Side-chain changes in an antibody Fv designed against a Solitalea canadensis DUF3888 protein

The target was the DUF3888 domain-containing protein from Solitalea canadensis: MKSRKYGFILVVILIFCLNYKDCFSQTMDSVRVYAVHMNILYRWSLTKALIPGAVEPIVLTDSNRLNKLYSSIIDSVRTGKGKKIKSNYPFDLRLYFEFFENGMVTKEIGFTAQNEMFVNRCLYPYDKQKLKCLDEYIPDLTVTLGVK

The starting design was an antibody Fv: VH: QVQLQQSDAELVKPGASVKISCKASGYTFTNSRTHWAKQKPEQGLEWIGYIRPSEGIIKYNEKFKGKATLTADKSSSTAYMQLNSLTSEDSAVYFCKRSHEDHWGQGTTLTVSS VL: DIQMTQSPASLSVSVGETVTITCRASENLEYTVAWYQQKQGKSPQLLVYAVFLLKDGVPSRFSGSGSGTQYSLKINSLQSEDFGSYYCQHRGPDYSTFGGGTRLEIK

The predicted pose of the binder on its target:
Amino acid sequence: MKSRKYGFILVVILIFCLNYKDCFSQTMDSVRVYAVHMNILYRWSLTKALIPGAVEPIVLTDSNRLNKLYSSIIDSVRTGKGKKIKSNYPFDLRLYFEFFENGMVTKEIGFTAQNEMFVNRCLYPYDKQKLKCLDEYIPDLTVTLGVK
Amino acid sequence: QVQLQQSDAELVKPGASVKISCKASGYTFTNSRTHWAKQKPEQGLEWIGYIRPSEGIIKYNEKFKGKATLTADKSSSTAYMQLNSLTSEDSAVYFCKRSHEDHWGQGTTLTVSS
Amino acid sequence: DIQMTQSPASLSVSVGETVTITCRASENLEYTVAWYQQKQGKSPQLLVYAVFLLKDGVPSRFSGSGSGTQYSLKINSLQSEDFGSYYCQHRGPDYSTFGGGTRLEIK
């Protein structure tokens, strides 16, 4: 009887933990998107710290579409294996995404003036033409970027 | 050429409402924030809020909640700010502005006088 | 809410002098401070953004600086066309706050 009770309680806890985990994995609540023309010239590198002072973000809050946006970038725009970035890598941004979960940035994606793409702390090759697929989520993004 | 053309100066009585317009041209109006600011004579600028028409996103300075109502007409590329329950403290020049870009409307002078 | 306290409120100076206008933020900021010039009866015009980046066409005698809670606009070798009002701005992600302004009068 005691052994049966502990077995049942363990199964209930496991089921609850699995359901609880699945519920939290769908709580991406917003993204900030900073975008300027890919070919614009600045006198200084437009770093993560500087871009909020120079570029007004587009804020998206449709949680149903945020996972699809992220997947479109990772699965369609990115084209190869990543290479880890040095801690002092000189970013010069033109397109920058901050994905929020519970008020905190959990994922970052950036695109540089040097046609580099990063996801968090890794550089990736990417297909610039595939940025068009993001216009579904961010109207006229490629017009803003000056990408055909 | 980017242009923001605001409606003409208004002279109104206390307690009335007024609706100021800001017609945009030369850019994609629906994907840009249109900001509004207030400038009283011999005083500084106050940020009122913004509207982004594509999603209907509106943000207000807490000071102006209930005073100002921001709307937009996508088909005419026109932003509007309605000011309610007017008092002499609402007498000011009001500006609309495109995003962080250096594109401002010419200003609309509001005079609230009994 | 972030407040921007600008000083001085007014200043009378001669052509050729150097002027510094300051803004104190109510909390530590990053690179989200801008500076505007406004001529009487006109809309404001952007001079500096991201603390120190000059807008294209702005003369190099203008410079921005600062960090933390203290930010400055400096005008070297003042010219007669530089008179008017100057405003700092904090550019938040979903809000904005202006300083109270500085009226610059040419002696």
């Amino acid at each position: 009887m005691k052994s049966r009770k502990y077995g049942f309680i363990l199964v209930v806890i496991l089921i609850f933990c699995l359901n609880y985990k699945d519920c939290f994995s769908q709580t991406m609540d917003s993204v900030r998107v900073y975008a300027v023309h890919m070919n614009i010239l600045y006198r200084w590198s437009l770093t993560k710290a500087l871009i909020p002072g120079a570029v007004e973000p587009i804020v998206l809050t449709d949680s149903n579409r945020l996972n699809k946006l992220y997947s479109s970038i990772i699965d369609s725009v990115r084209t190869g294996k990543g290479k880890k970035i040095k801690s002092n890598y000189p970013f010069d941004l033109r397109l920058y995404f901050e994905f929020f979960e519970n008020g905190m940035v959990t994922k970052e994606i950036g695109f540089t003036a040097q046609n580099e793409m990063f996801v968090n702390r890794c550089l990736y090759p990417y297909d610039k033409q595939k940025l068009k697929c993001l216009d579904e989520y961010i109207p006229d993004l490629t017009v803003t970027l000056g990408v055909k | 050429q980017v242009q923001l053309q605001q409606s003409d100066a208004e002279l109104v009585k206390p307690g009335a409402s007024v609706k100021i317009s800001c017609k945009a041209s030369g850019y994609t109006f629906t994907n840009s924030r249109t900001h509004w600011a207030k400038q009283k004579p011999e005083q500084g600028l106050e940020w009122i809020g913004y509207i982004r028409p594509s999603e209907g996103i509106i943000k207000y300075n807490e000071k102006f909640k209930g005073k100002a109502t921001l709307t937009a007409d996508k088909s005419s590329s026109t932003a509007y700010m309605q000011l309610n329950s007017l008092t002499s403290e609402d007498s000011a020049v009001y500006f609309c502005k495109r995003s962080h870009e250096d594109h401002w409307g010419q200003g609309t002078t509001l005079t609230v006088s009994s | 809410d972030i407040q921007m306290t600008q000083s001085p409120a007014s200043l009378s100076v001669s052509v050729g002098e150097t002027v510094t206008i300051t803004c104190r933020a109510s909390e530590n900021l990053e690179y989200t401070v801008a500076w505007y010039q406004q001529k009487q009866g006109k809309s404001p015009q952007l001079l500096v953004y991201a603390v120190f980046l000059l807008k294209d066409g702005v003369p190099s005698r203008f410079s921005g600086s600062g960090s933390g809670t203290q930010y400055s606009l400096k005008i070297n070798s003042l010219q007669s066309e530089d008179f008017g009002s100057y405003y700092c701005q904090h550019r938040g992600p979903d809000y904005s706050t202006f300083g109270g302004g500085t009226r610059l009068e040419i002696k």

The modelled site centred on target residues Ala49 to Asp62, where a short helix (Pro52 to Ala54) led through a loop carrying Glu56 into a strand (Ile58 to Leu60). In the starting design, the light chain covered the helix and the nearby target residues Trp44, Ala49 and Leu50. The heavy chain surrounded target Glu56 with its Arg33, His35, Ser99 and His100, and also reached target Ile58 and Pro139.

All structures, and all judgements of whether a change strengthened, weakened or maintained binding, were computed rather than measured. Residues were numbered sequentially along each chain, not by an antibody scheme. Each mutant was made from and compared with the running best, initially the starting design.

(1) Light-chain p.Thr32Asn, in CDR-L1, was predicted to be tolerated, ranking about level with the starting design. Like the threonine, the asparagine rested against target Pro52, and it added a hydrogen bond to the backbone of target Gly53. Light-chain Leu53 also gained contact with target Tyr42. However, light-chain Tyr31 lost its backbone hydrogen bond with target Gly53, and heavy-chain Arg33 lost its bond to the backbone of target Pro57. The gains and losses may have cancelled, and the change was not kept.

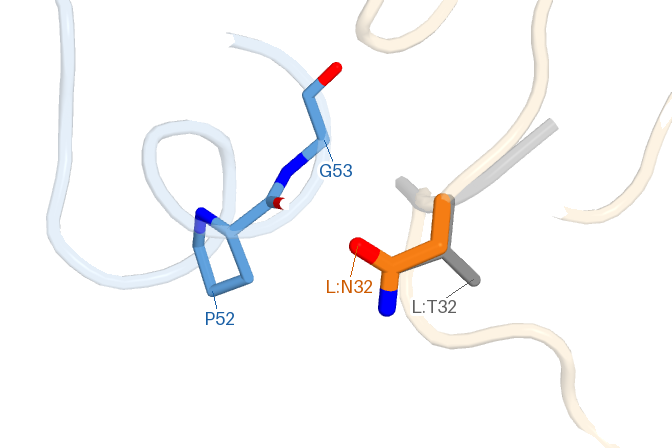
Light-chain p.Thr32Asn, with the old side chain in gray, the new one in orange, and target Pro52 and Gly53 in blue. Only one of the repeated predictions is pictured each time, with dashes for its possible hydrogen bonds; only those that persist from model to model count as bonds in the text.

(2) The mutant combining light-chain p.Phe52Trp and p.Asp94Glu ranked worse and was set aside. In CDR-L2, Phe52 had lain against target Trp44 and Leu50, whereas Asp94 in CDR-L3 had only grazed target Val59. The mutant could not be placed reliably on the target. The larger indole may have fitted the hydrophobic patch less well than the phenyl ring, but the effects of the two changes could not be separated.

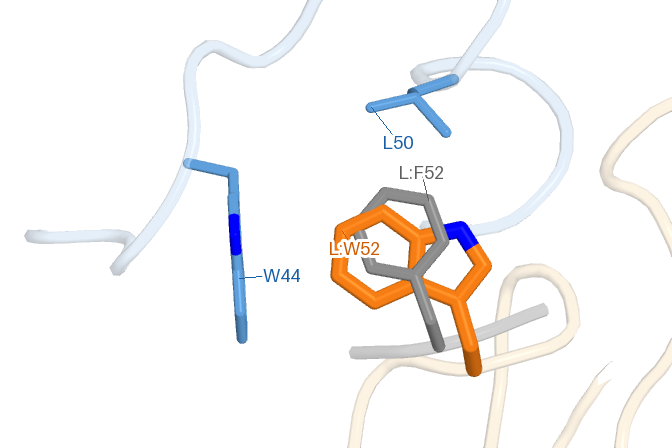
Light-chain p.Phe52Trp beside target Trp44 and Leu50.

(3) With p.Tyr49Asp, in the light-chain framework next to CDR-L2, predicted affinity fell sharply. The tyrosine had covered Ala54 of the target helix, and no dependable complex was obtained with aspartate. A short, charged side chain would offer little packing against an alanine methyl group and would be costly to bury, which plausibly explained the loss. Tyrosine was retained.

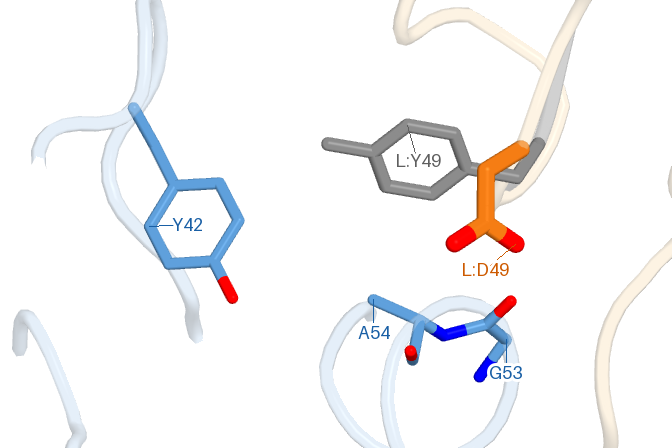
Light-chain p.Tyr49Asp, overlaid on the earlier design's pose, with target Tyr42, Gly53 and Ala54.

(4) Together, light-chain p.Thr32Val and p.Phe52Thr were predicted to be severely damaging. Thr32 had contacted target Pro52, and Phe52 target Trp44 and Leu50, but the mutant's binding mode was uncertain. Valine preserved the shape of threonine without its hydroxyl, while threonine at position 52 replaced a broad aromatic surface with a small polar group. Loss of the ring seemed the likelier cause, although neither change was tested alone. Both were discarded.

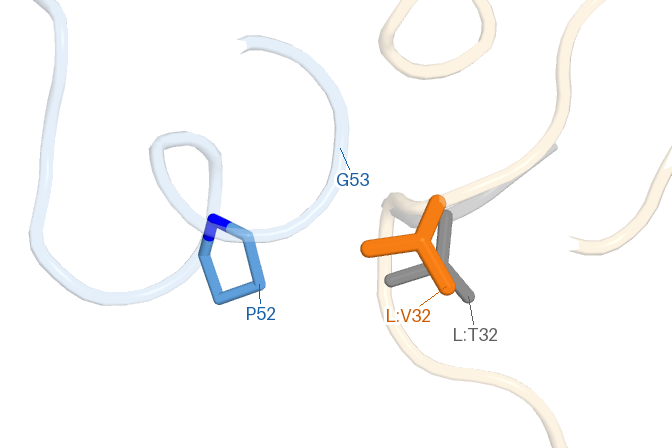
Light-chain p.Thr32Val, overlaid on the earlier design's pose, with target Pro52 and Gly53.

(5) Computed binding went up with heavy-chain p.Tyr50Asn, in CDR-H2. Neither the tyrosine nor the asparagine touched the target consistently, so the contacts did not explain the gain. An indirect effect was possible, such as a smaller side chain leaving its neighbours more room to settle. This mutant became the running best.

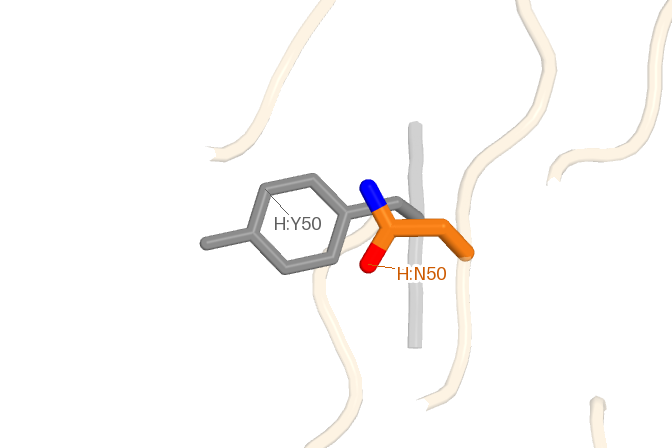
Heavy-chain p.Tyr50Asn, with no target residue near enough to be drawn.

(6) Heavy-chain p.His100Tyr, in CDR-H3, was predicted to be advantageous. In the running best, the histidine had packed against target Glu56 alone, whereas the tyrosine extended across target Ala54, Val55 and Glu56. Heavy-chain Ser99 ceased to pack against that glutamate. The larger ring probably covered the junction of helix and loop more fully, outweighing this loss. The change was carried forward with heavy-chain Asn50.

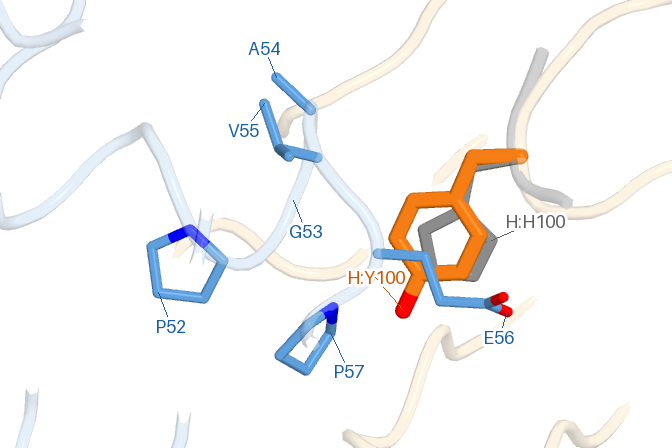
Heavy-chain p.His100Tyr beside the target segment from Pro52 to Pro57.

(7) At the same position, heavy-chain p.Tyr100Val ranked far worse. The tyrosine had spanned target Ala54 to Glu56, and the valine mutant gave no trustworthy arrangement of the complex. Valine, although hydrophobic, was short and branched close to the backbone, suggesting that the position needed the reach or flat face of a ring. The running best was unchanged.

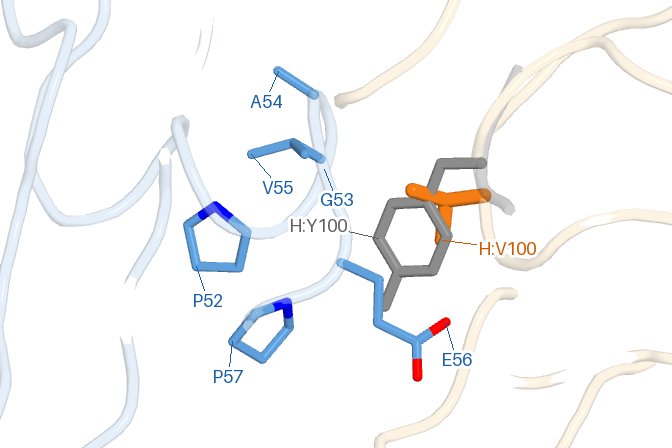
Heavy-chain p.Tyr100Val with target residues Pro52 to Pro57.

(8) The mutant carrying light-chain p.Tyr31Trp, in CDR-L1, was predicted to bind much worse. The tyrosine had sat against target Ala49 and Leu50, with its backbone hydrogen-bonded to that of target Gly53. The new model was too uncertain for contacts to be assigned. Aromatic character alone was apparently insufficient: the wider indole may have crowded the site or displaced the loop. The change was dropped.

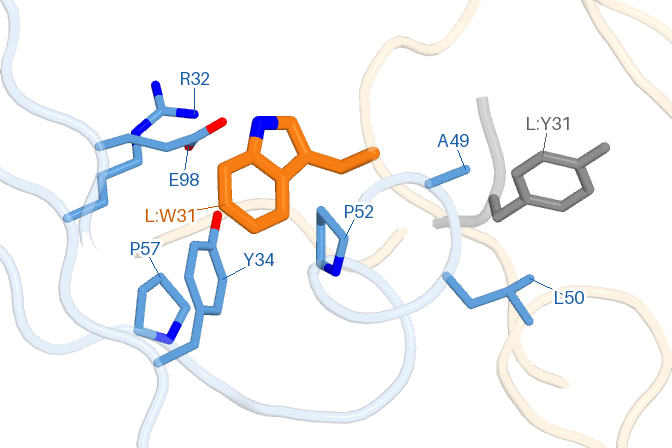
Light-chain p.Tyr31Trp, overlaid on the earlier design's pose, among target residues including Ala49, Leu50 and Pro52.

(9) Computed binding went down steeply with heavy-chain p.Tyr100Arg. The ring that had covered target Ala54, Val55 and Glu56 was removed, and no convincing pose emerged. Arginine could in principle have paired with the glutamate, but heavy-chain Arg33 already did so. Another flexible, positively charged side chain was presumably a poor substitute for aromatic packing, and the tyrosine stayed.

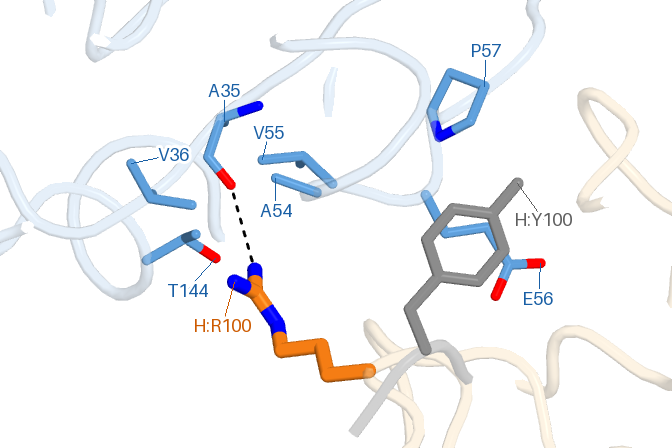
Heavy-chain p.Tyr100Arg with target residues including Ala54, Val55, Glu56 and Pro57.

(10) Heavy-chain p.Arg52Phe and p.Glu55Ile, both in CDR-H2, were jointly predicted to be highly damaging. Arg52 had leaned on target Ile58, while Glu55 had made only glancing contact with target Ile58 and Leu60. Although hydrophobic side chains might have seemed suited to this strand, the mutant had no well-defined position on the target. The rigid ring, the branched isoleucine or the loss of polar groups could each have been responsible. Neither change was kept.

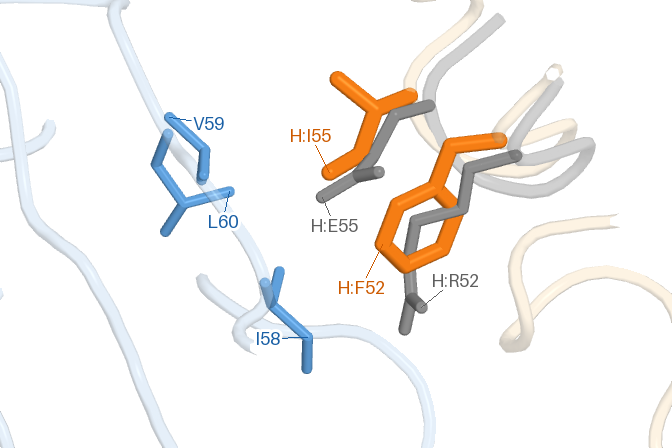
Heavy-chain p.Arg52Phe and p.Glu55Ile, overlaid on the earlier design's pose, with target Ile58, Val59 and Leu60.

(11) When heavy-chain p.Arg52Gln was combined with light-chain p.Leu53Met, predicted affinity rose. The glutamine preserved the contact with target Ile58, added packing against target Val59 and hydrogen-bonded to its backbone. In CDR-L2, the methionine lay against target Tyr42, whereas the leucine had met target Trp44. Elsewhere in the heavy chain, Thr28 gained a hydrogen bond to target Asp140, Asn31 reached target Ile58, and Glu55 settled against target Leu60. Heavy-chain Arg33 lost its salt bridge to target Glu56, and light-chain Tyr31 its backbone bond with target Gly53. A neutral amide plausibly suited a strand offering both nonpolar side chains and exposed backbone, but neither change could be credited alone. Both entered the running best.

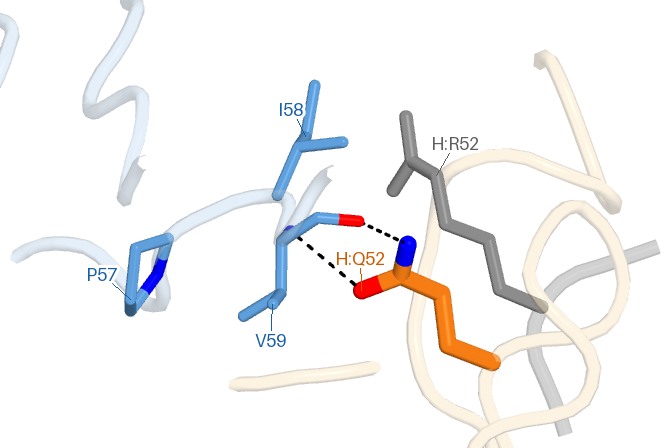
Heavy-chain p.Arg52Gln beside target Pro57, Ile58 and Val59.

(12) Heavy-chain p.Tyr100Gly ranked far worse than this new running best, in which the tyrosine lay against target Val55 and Glu56. Glycine made a backbone hydrogen bond to the glutamate but had no side chain to replace the packing, and heavy-chain Arg33 also lost its contact with that residue. The bond apparently could not compensate, and glycine may also have loosened CDR-H3. The change was rejected.

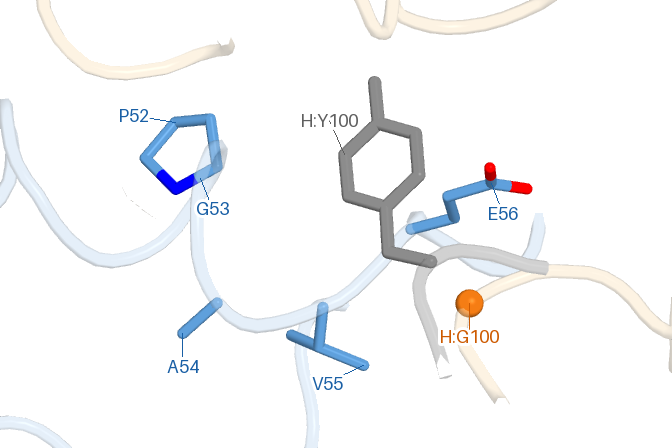
Heavy-chain p.Tyr100Gly with target residues Pro52 to Glu56.

(13) Heavy-chain p.Thr30Ala, in CDR-H1, left computed binding essentially unchanged. Neither residue made persistent contact with the target, consistent with a side chain that contributed little to the interface. The running best kept its threonine.

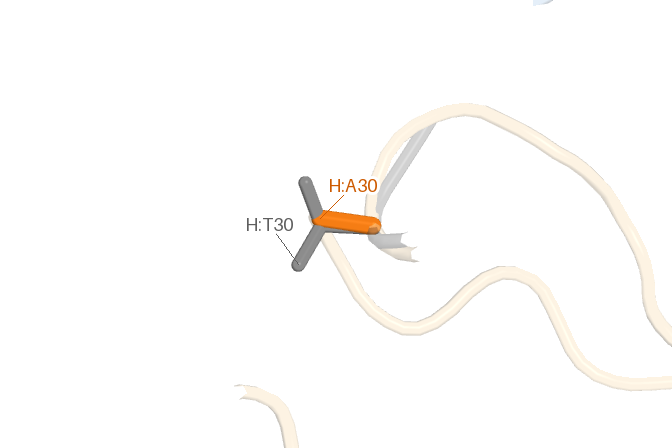
Heavy-chain p.Thr30Ala, with no target residue close enough to appear.

(14) Heavy-chain p.Tyr100Phe was predicted to be tolerated, ranking about the same as the running best. Phenylalanine maintained the packing against target Val55 and Glu56 and also touched target Gly53. Because only the hydroxyl had been removed, the result suggested that the ring supplied most of the benefit at this position. With no clear gain, tyrosine was retained.

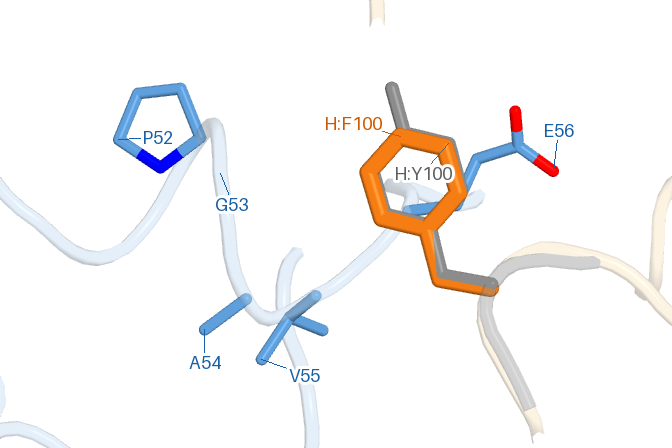
Heavy-chain p.Tyr100Phe beside the target segment from Pro52 to Glu56.

The best design overall was mutant 11, which carried heavy-chain p.Tyr50Asn, p.Arg52Gln and p.His100Tyr together with light-chain p.Leu53Met. It ranked far better than the starting design, and its interface was predicted with confidence.

Its sequence was: VH: QVQLQQSDAELVKPGASVKISCKASGYTFTNSRTHWAKQKPEQGLEWIGNIQPSEGIIKYNEKFKGKATLTADKSSSTAYMQLNSLTSEDSAVYFCKRSYEDHWGQGTTLTVSS VL: DIQMTQSPASLSVSVGETVTITCRASENLEYTVAWYQQKQGKSPQLLVYAVFMLKDGVPSRFSGSGSGTQYSLKINSLQSEDFGSYYCQHRGPDYSTFGGGTRLEIK

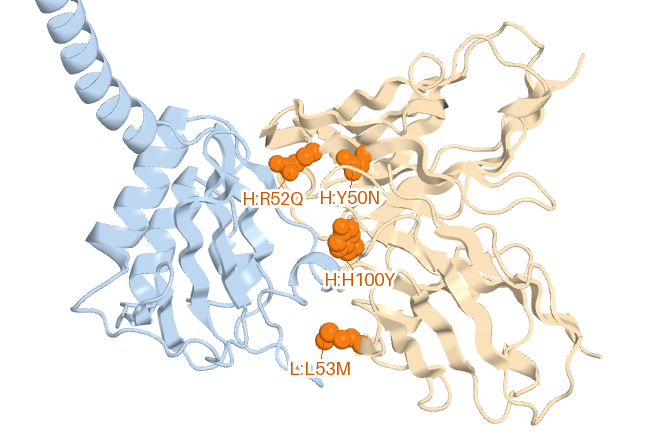
The whole final complex, with the target in pale blue, the binder in pale orange and the side chains that differed from the start as orange spheres.

Taken together, the predictions favored a six-membered aromatic ring, tyrosine or phenylalanine, at heavy-chain position 100 over target Val55 and Glu56. Histidine served less well, and valine, arginine and glycine were strongly disfavored. In the best design, heavy-chain His35 and Ser99 hydrogen-bonded to target Glu56, while heavy-chain Arg33 packed against it without a salt bridge. Along the target strand, the favored design used flexible polar side chains that both packed and hydrogen-bonded: heavy-chain Gln52 at target Ile58 and Val59, and heavy-chain Glu55 at target Leu60 and Thr61. Heavy-chain Thr28 and Asn31 bonded to target Asp140 and Pro139, respectively, and asparagine was preferred to tyrosine at heavy-chain position 50 despite having no steady contact.

On the light chain, the predictions favored keeping the aromatic Tyr31, Tyr49 and Phe52 against the nonpolar surface formed by target Trp44, Ala49, Leu50 and Ala54. Light-chain Met53, beside target Tyr42, was supported only in combination with heavy-chain Gln52. They argued against tryptophan at light-chain position 31 and aspartate at 49 and, on the evidence of paired changes alone, against enlarging or removing the ring of light-chain Phe52 or making heavy-chain positions 52 and 55 both hydrophobic.